# Shaping a minibinder for NADH-quinone oxidoreductase subunit C

We start with a 75-residue minibinder that lays its beta strands against NADH-quinone oxidoreductase subunit C from Thermofilum. Every structure here is a computer model, and every effect on binding is predicted from those models, not measured.

Here is the target: MEAREVLRSLEAEGVLSGLRQLRPRRWSAAVEPGNIRRLAERMGSLKAHFSALTCIDLGDRFELIYHFDLEGELVNVSTLVPKALPALPSIADIHPPADFYEREVAEMFGVKFEGAPRSGRLLLPEDWPPGEYPLRRW

And here is the starting design: GVELNIEAKGNRILVTATKNGEVIDAEIVKKLLEKYRDKLPGIKIYFYRGRILFMKVPDPEKTIEILREIFKELN

The predicted pose of the binder on its target:
């Protein structure tokens, strides 16, 4: 099976949108927040590796980028959340390495990951003020 | 030379360091800051996507001066 066929299938099924191949072995797409768990489950069943989750502060919203490696194809899937109500479902029960990245994003940007298996302070000093997110735009 | 974009708020400083318009490799900056660690006592340093976060900074204005001197080594 080729990664292109797999990714096109996910797009046709409505799990992904805006699928583009940017370079050989490098893909981008979008996912609606309501489909993130479906995406995570499908990537898990396809034996894709979760590589990272990154967050970008766009001013009025955050862009969350889920990075997967599907048989050597780098697949970046973006979702947008409003900065006023920044919440997404956790995928750490499906992809255990996501636990660290979700906690990092929560701590540094203030995104809530619903259903996350762990919570609490990971990176910031113990006495860091609650509600202050040091990597948000100033 | 090395250019620093520096933002300070409260007890924290956020720095982006560039040379020739490109963000300086994080490993180079990590080694530099370790070399001068005694000039940054009690300050916690965290790297994220080309940005350097300095936390628990007791005197931001003086720390900024120190950072400008330290980064001159990369000029």

The binder's first two strands gather around the target's Trp138. Its third strand reaches the helical residues Glu104, Met108 and Phe109, and the loop after it touches a target strand at Thr54. The fourth strand and the following loop lie along a target loop that includes Pro125, Asp127 and Trp128. We compare each variant with the working design, meaning the best one so far.

## Y46H

On the binder's third strand, Tyr46 hydrogen-bonds to the target's Glu104 and rests against Met108 and Leu123. We swap it for histidine. The modeled complex suggests that this tightens binding, so His46 enters the working design.

Histidine keeps the same partners, and the contacts alone don't explain the gain. Perhaps its smaller ring reaches the glutamate with less crowding.

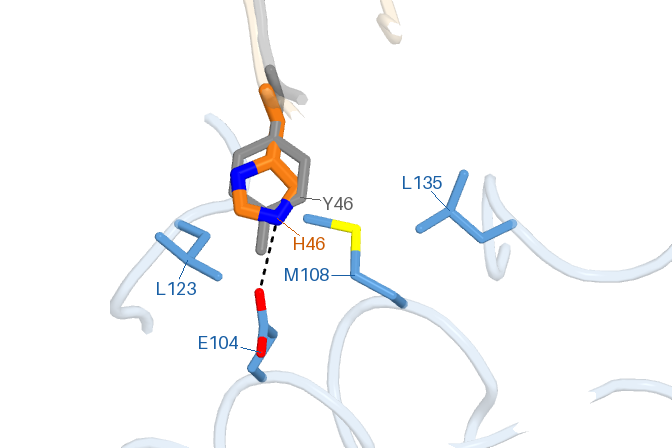
Y46H, with the old side chain in gray, the new one in orange, and the target's Glu104, Met108, Leu123 and Leu135 in blue. In every panel, a dashed line is a polar contact in that particular model; some don't hold up in repeat predictions, and the text doesn't count them.

## E7Q + K44Y

Glu7, on the binder's first strand, lies against the target's Trp138. Lys44, on the third, hydrogen-bonds to the backbone of Leu123 and touches Pro125. With glutamine and tyrosine in their places, the variant is predicted to outperform the working design, and we keep both swaps.

Gln7 stays on Trp138. Tyr44 gives up the hydrogen bond but stays on Pro125, and the binder's Met55 picks up Leu124. Aromatic rings often sit well on proline, though we can't divide the credit between the swaps.

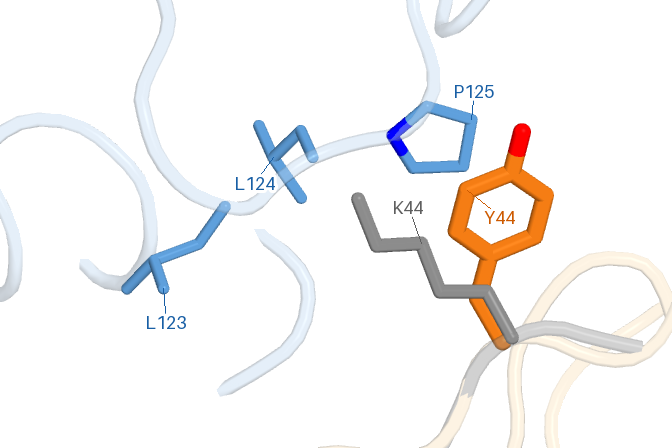
K44Y beside the target's Leu123, Leu124 and Pro125.

## Y48H

Further along the third strand, the binder's Tyr48 hydrogen-bonds to the backbone of the target's Cys55 and nestles among Glu104, Phe109 and Leu135. Relative to the working design, histidine here greatly weakens the predicted association, so tyrosine stays.

The model can't place this variant reliably. Histidine is probably too short to fill the space and reach that backbone.

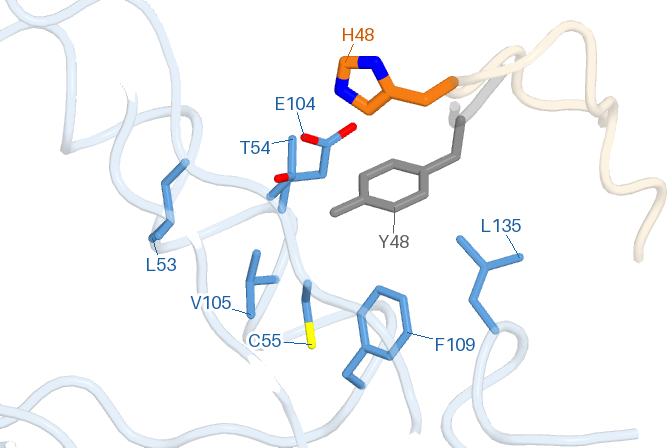
Y48H laid onto the earlier design's pose, with target residues including Cys55, Glu104, Phe109 and Leu135.

## R12M

Arg12, on the binder's second strand, lies against the target's Trp128, Pro134 and Trp138. Swapping it for methionine is predicted to benefit binding, and Met12 joins the working design.

Methionine touches the same rings, and a flexible, uncharged chain plausibly suits such a greasy patch better than arginine does. Elsewhere, the binder's Lys9 gains a hydrogen bond to the backbone of Arg136, while its Met55 leaves Pro125.

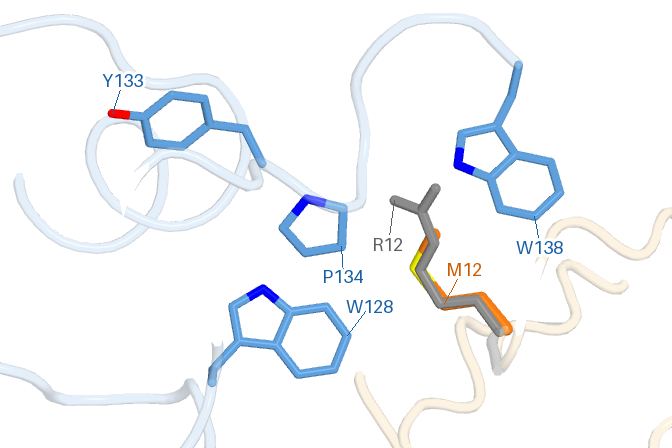
R12M among the target's Trp128, Tyr133, Pro134 and Trp138.

## Y44K + K56M

Now the binder's Tyr44, resting on the target's Pro125, returns to lysine. Lys56, which touches Pro125 and Trp128 and forms a salt bridge with Asp127, becomes methionine. This variant's predicted affinity sinks far below the working design's, and we keep neither swap.

Lys44 only grazes Leu123, Met56 holds just Pro125, and Lys9 loses its backbone hydrogen bond. The missing salt bridge is a plausible cost, but either swap could be responsible.

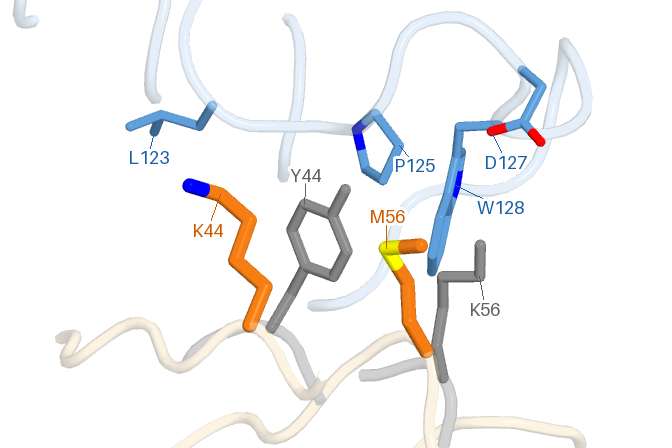
Y44K + K56M beside the target's Leu123, Pro125, Asp127 and Trp128.

## L14I

Leu14, on the binder's second strand, leans on the target's Trp138. Carrying isoleucine there, the binder is predicted to be severely impaired, so we retain leucine.

No dependable pose emerges. The two residues are equal in size, but isoleucine branches closer to the backbone, so shape is the likely issue.

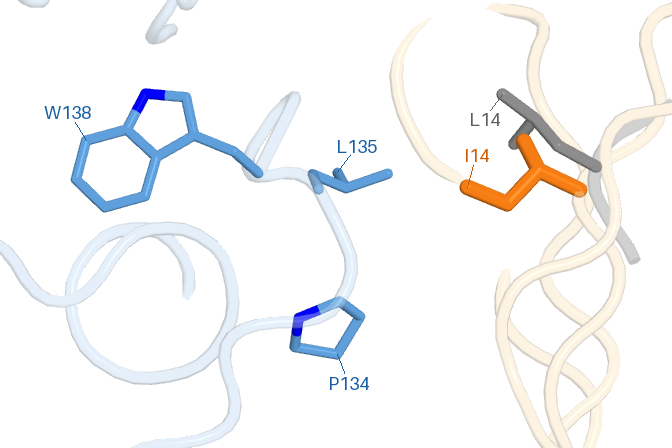
L14I near the target's Pro134, Leu135 and Trp138.

## F47W

Phe47, on the binder's third strand, only brushes the target's Glu104. The modeled complex suggests that tryptophan leaves binding about the same, and we stay with phenylalanine.

Trp47 is just as remote from the target. Neighbors on a strand point to opposite faces, so the extra bulk probably lies away from the interface that His46 and Tyr48 occupy.

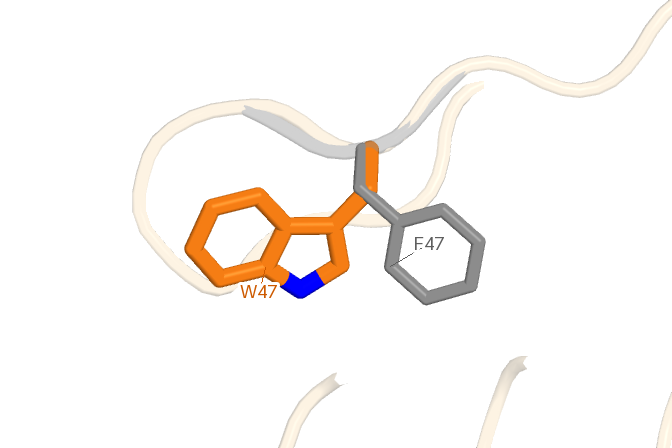
F47W, with no target residue close enough to be drawn.

## R49P

In the loop after the binder's third strand, Arg49 lies along the target's Thr54 and Ile56. If we put proline there, the working design is predicted to remain by far the better binder, so arginine stays.

Pro49 makes no lasting contact with the target. Elsewhere, Lys9 loses its bond to Arg136, Met55 loses Pro134, and Lys56 loses Trp128. Losing the long side chain may let the whole binder shift, and proline may also strain the loop.

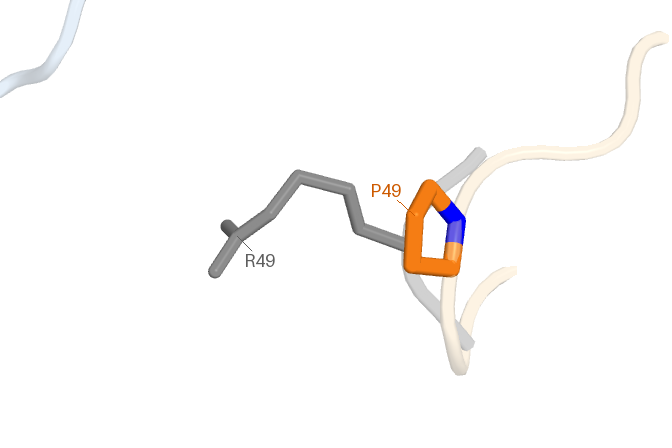
R49P, with the old binder laid onto the new pose and no target residue close enough to be drawn.

## Y48H with Met12 in place

We return to histidine at binder position 48, now in a design that carries Met12. Tyr48 still bonds to the target's Cys55 backbone and touches Glu104, Phe109 and Leu135. The predicted association is again much weaker, and we drop the swap.

The pose is once more uncertain. Apparently the gain at position 12 can't make up for the tyrosine.

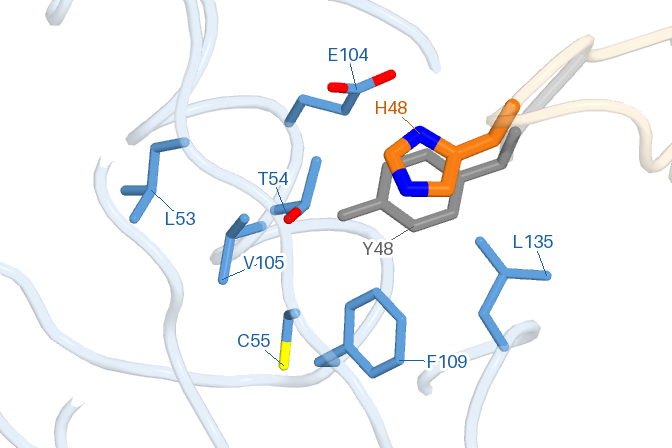
Y48H laid onto the earlier design's pose, near target residues including Thr54, Cys55, Glu104 and Phe109.

## L14W

Next, the binder's Leu14, against the target's Trp138, becomes tryptophan. This is predicted to be very harmful to binding, and leucine remains.

The model finds no convincing placement. Taken with isoleucine, this suggests a close fit that tolerates neither different branching nor extra bulk.

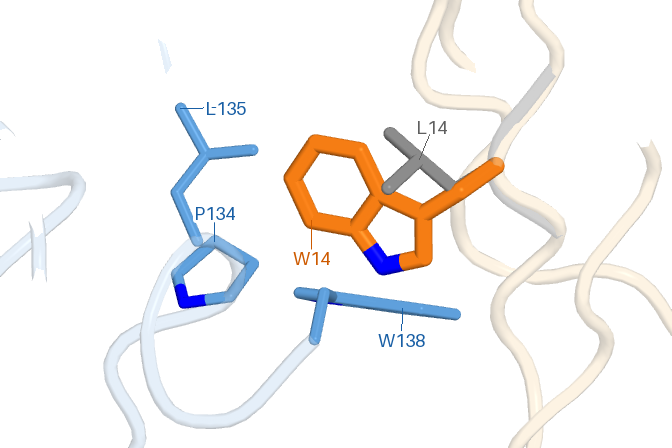
L14W laid onto the earlier design's pose, with the target's Pro134, Leu135 and Trp138.

## Y48R

Here arginine replaces the binder's Tyr48, the ring that sits among the target's Glu104, Phe109 and Leu135 and bonds to Cys55. Predicted affinity falls far below the working design's, so we set the variant aside.

We have no trustworthy pose to inspect. Arginine has length and could in principle pair with Glu104, but it probably can't replace an aromatic ring among hydrophobic neighbors.

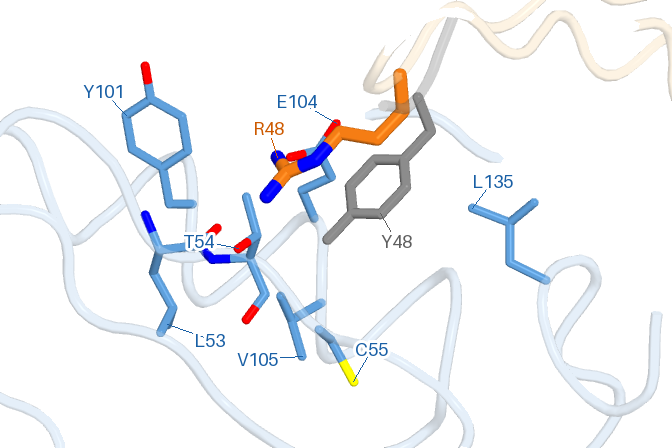
Y48R laid onto the earlier design's pose, with target residues including Cys55, Tyr101, Glu104 and Leu135.

## H46E + K56A

The binder's His46 bonds to the target's Glu104 and touches Met108 and Leu123, while Lys56 pairs with Asp127 beside Pro125 and Trp128. Carrying glutamate and alanine instead, the binder is predicted to be badly impaired, and both swaps are dropped.

The complex can't be modeled with confidence. Glu46 would bring a negative charge up to Glu104, and Ala56 can't form a salt bridge. Either could hurt, and this variant doesn't separate them.

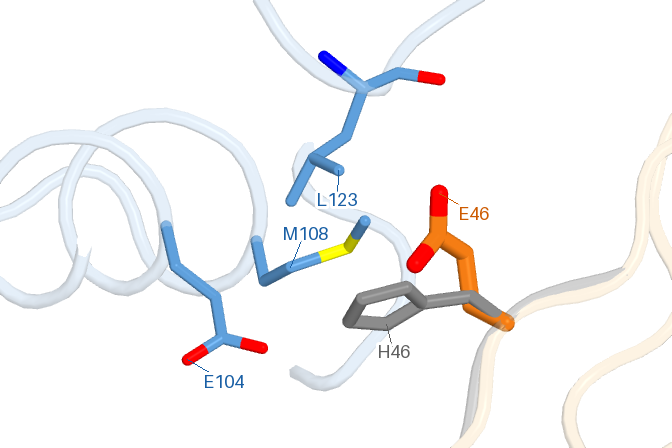
H46E laid onto the earlier design's pose, with the target's Glu104, Met108 and Leu123.

## Y48P

Now proline replaces the binder's Tyr48, with its bond to the target's Cys55 and its contacts around Phe109. The modeling suggests that this greatly loosens binding, so Tyr48 stays.

The variant has no well-defined pose. Like histidine and arginine, proline lacks tyrosine's combination of ring and hydroxyl, and it may distort the strand as well.

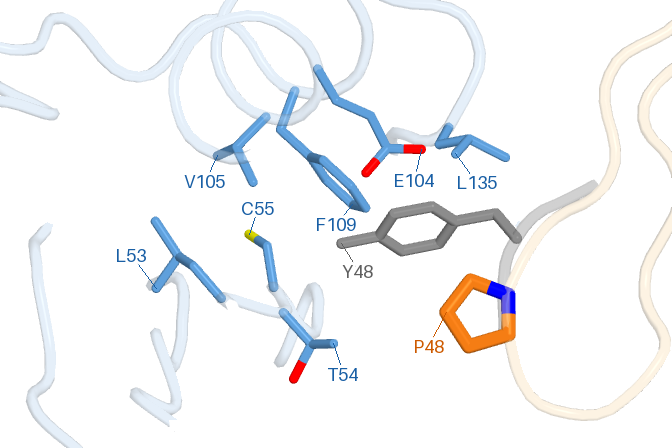
Y48P laid onto the earlier design's pose, with target residues including Cys55, Glu104, Phe109 and Leu135.

## K9S

On the binder's first strand, Lys9 runs along the target's Trp138 and hydrogen-bonds to the backbone of Arg136. With serine there, the working design is expected to be much the better binder, so we keep lysine.

The binder's placement becomes unreliable. Serine can form hydrogen bonds, but it is probably too short to reach Arg136 or cover the tryptophan.

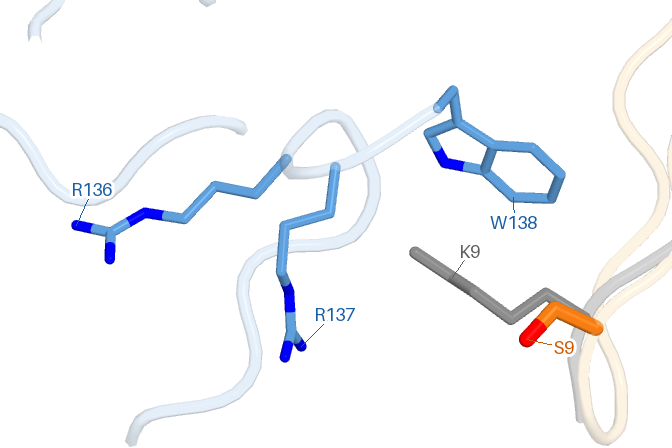
K9S laid onto the earlier design's pose, with the target's Arg136, Arg137 and Trp138.

## K9F

Phenylalanine is next at binder position 9, where lysine touches the target's Trp138 and bonds to Arg136. It sharply weakens the predicted association, and Lys9 remains.

Again the model settles on no pose. Phenylalanine offers surface but no side-chain donor, so together with serine it suggests that this position needs both reach and a polar tip.

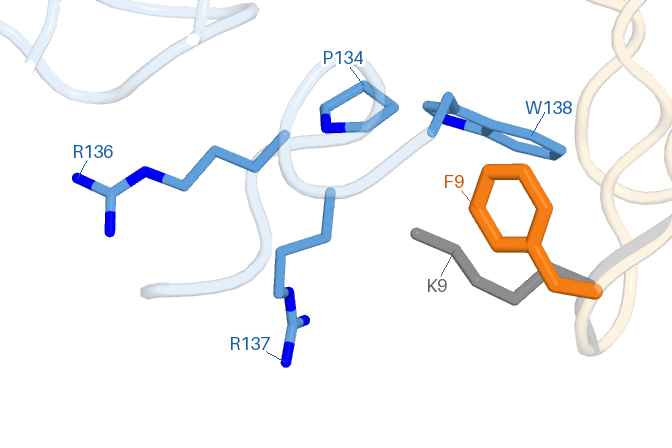
K9F laid onto the earlier design's pose, with the target's Pro134, Arg136, Arg137 and Trp138.

## R49I

The binder's Arg49, which spans the target's Thr54 and Ile56, becomes isoleucine. The swap is predicted to do heavy damage to binding, so we leave it behind.

Ile49 touches Thr54 but misses Ile56, and Lys9, Met55 and Lys56 lose the same contacts as with proline. Since both replacements are shorter, arginine's reach may be what steadies the binder.

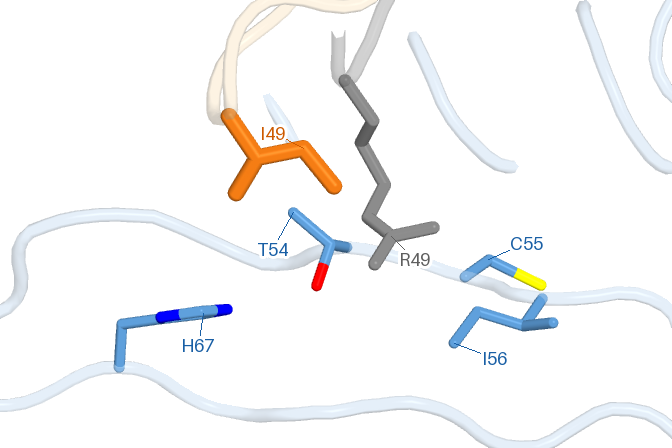
R49I near the target's Thr54, Cys55, Ile56 and His67.

## Y44R

We swap the binder's Tyr44, resting on the target's Pro125, for arginine. Predicted affinity drops below the working design's, so tyrosine stays.

Arg44 keeps Pro125 and restores the hydrogen bond to the Leu123 backbone. But Lys9 loses its bond to Arg136, and Met55 and Lys56 lose Pro134 and Trp128, respectively. The ring seems to support the overall fit better, and a local hydrogen bond doesn't compensate.

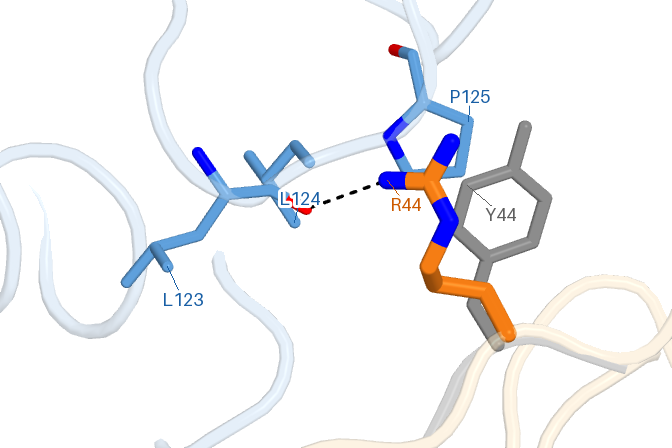
Y44R beside the target's Leu123, Leu124 and Pro125.

## N11W

Asn11, in the loop between the binder's first two strands, only skims the target's Trp128. Carrying tryptophan there, the binder is predicted to bind less well, and we retain asparagine.

Trp11 does settle against Trp128 and Pro129, so the contacts don't explain the loss. Asparagine often suits tight turns, and the loop may accommodate tryptophan poorly.

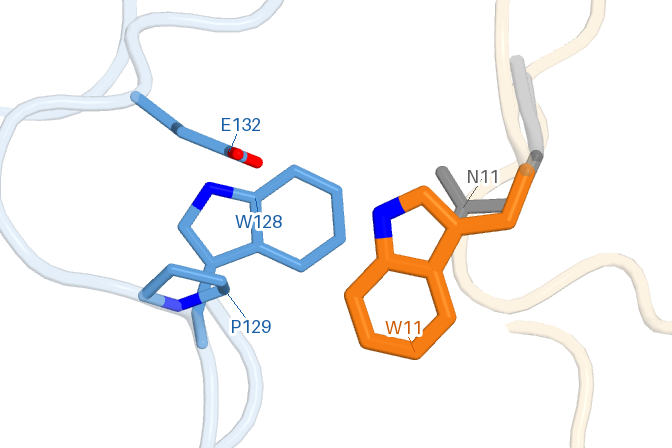
N11W near the target's Trp128, Pro129 and Glu132.

## The design with E7Q + R12M + K44Y + Y46H

The best design overall carries these four swaps. It is predicted to bind far better than the starting design, and its interface is modeled with confidence.

Its sequence is: GVELNIQAKGNMILVTATKNGEVIDAEIVKKLLEKYRDKLPGIYIHFYRGRILFMKVPDPEKTIEILREIFKELN

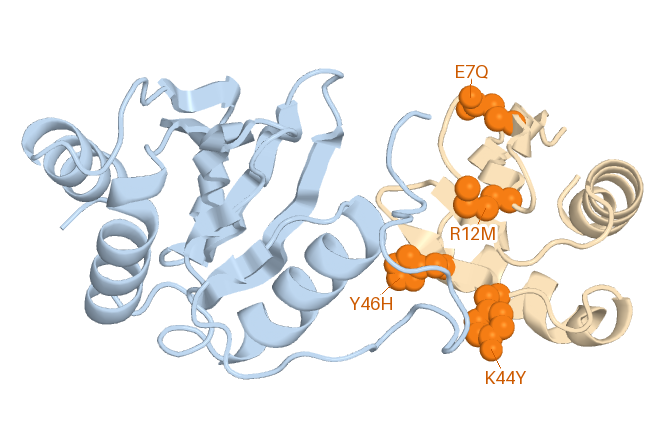
The whole final complex, with the target in pale blue, the binder in pale orange, and side chains that differ from the start as orange spheres.

So what does this target want? The predictions favor tyrosine at binder position 48, reaching the target's Cys55 backbone from among Glu104, Phe109 and Leu135. They favor histidine at 46 beside Glu104, and the long arginine at 49 across Thr54 and Ile56.

Around the target's Trp138, they favor uncharged methionine at 12, leucine's particular shape at 14, and lysine at 9 reaching the Arg136 backbone. Gln7 fits here too, though it was never tested alone. Along the target's Pro125 loop, they favor tyrosine over arginine at 44. Lysine at 56, paired with Asp127, looks worth keeping, although it was only changed alongside other swaps. The binder's Leu53 and Met55 add hydrophobic contact but were never varied.

The predictions argue against shortening the side chains at 9, 48 and 49, and against adding bulk at 11 or 14. An acid facing Glu104 is also suspect. Throughout, they favor preserving the fit of the whole interface over gaining one more local contact.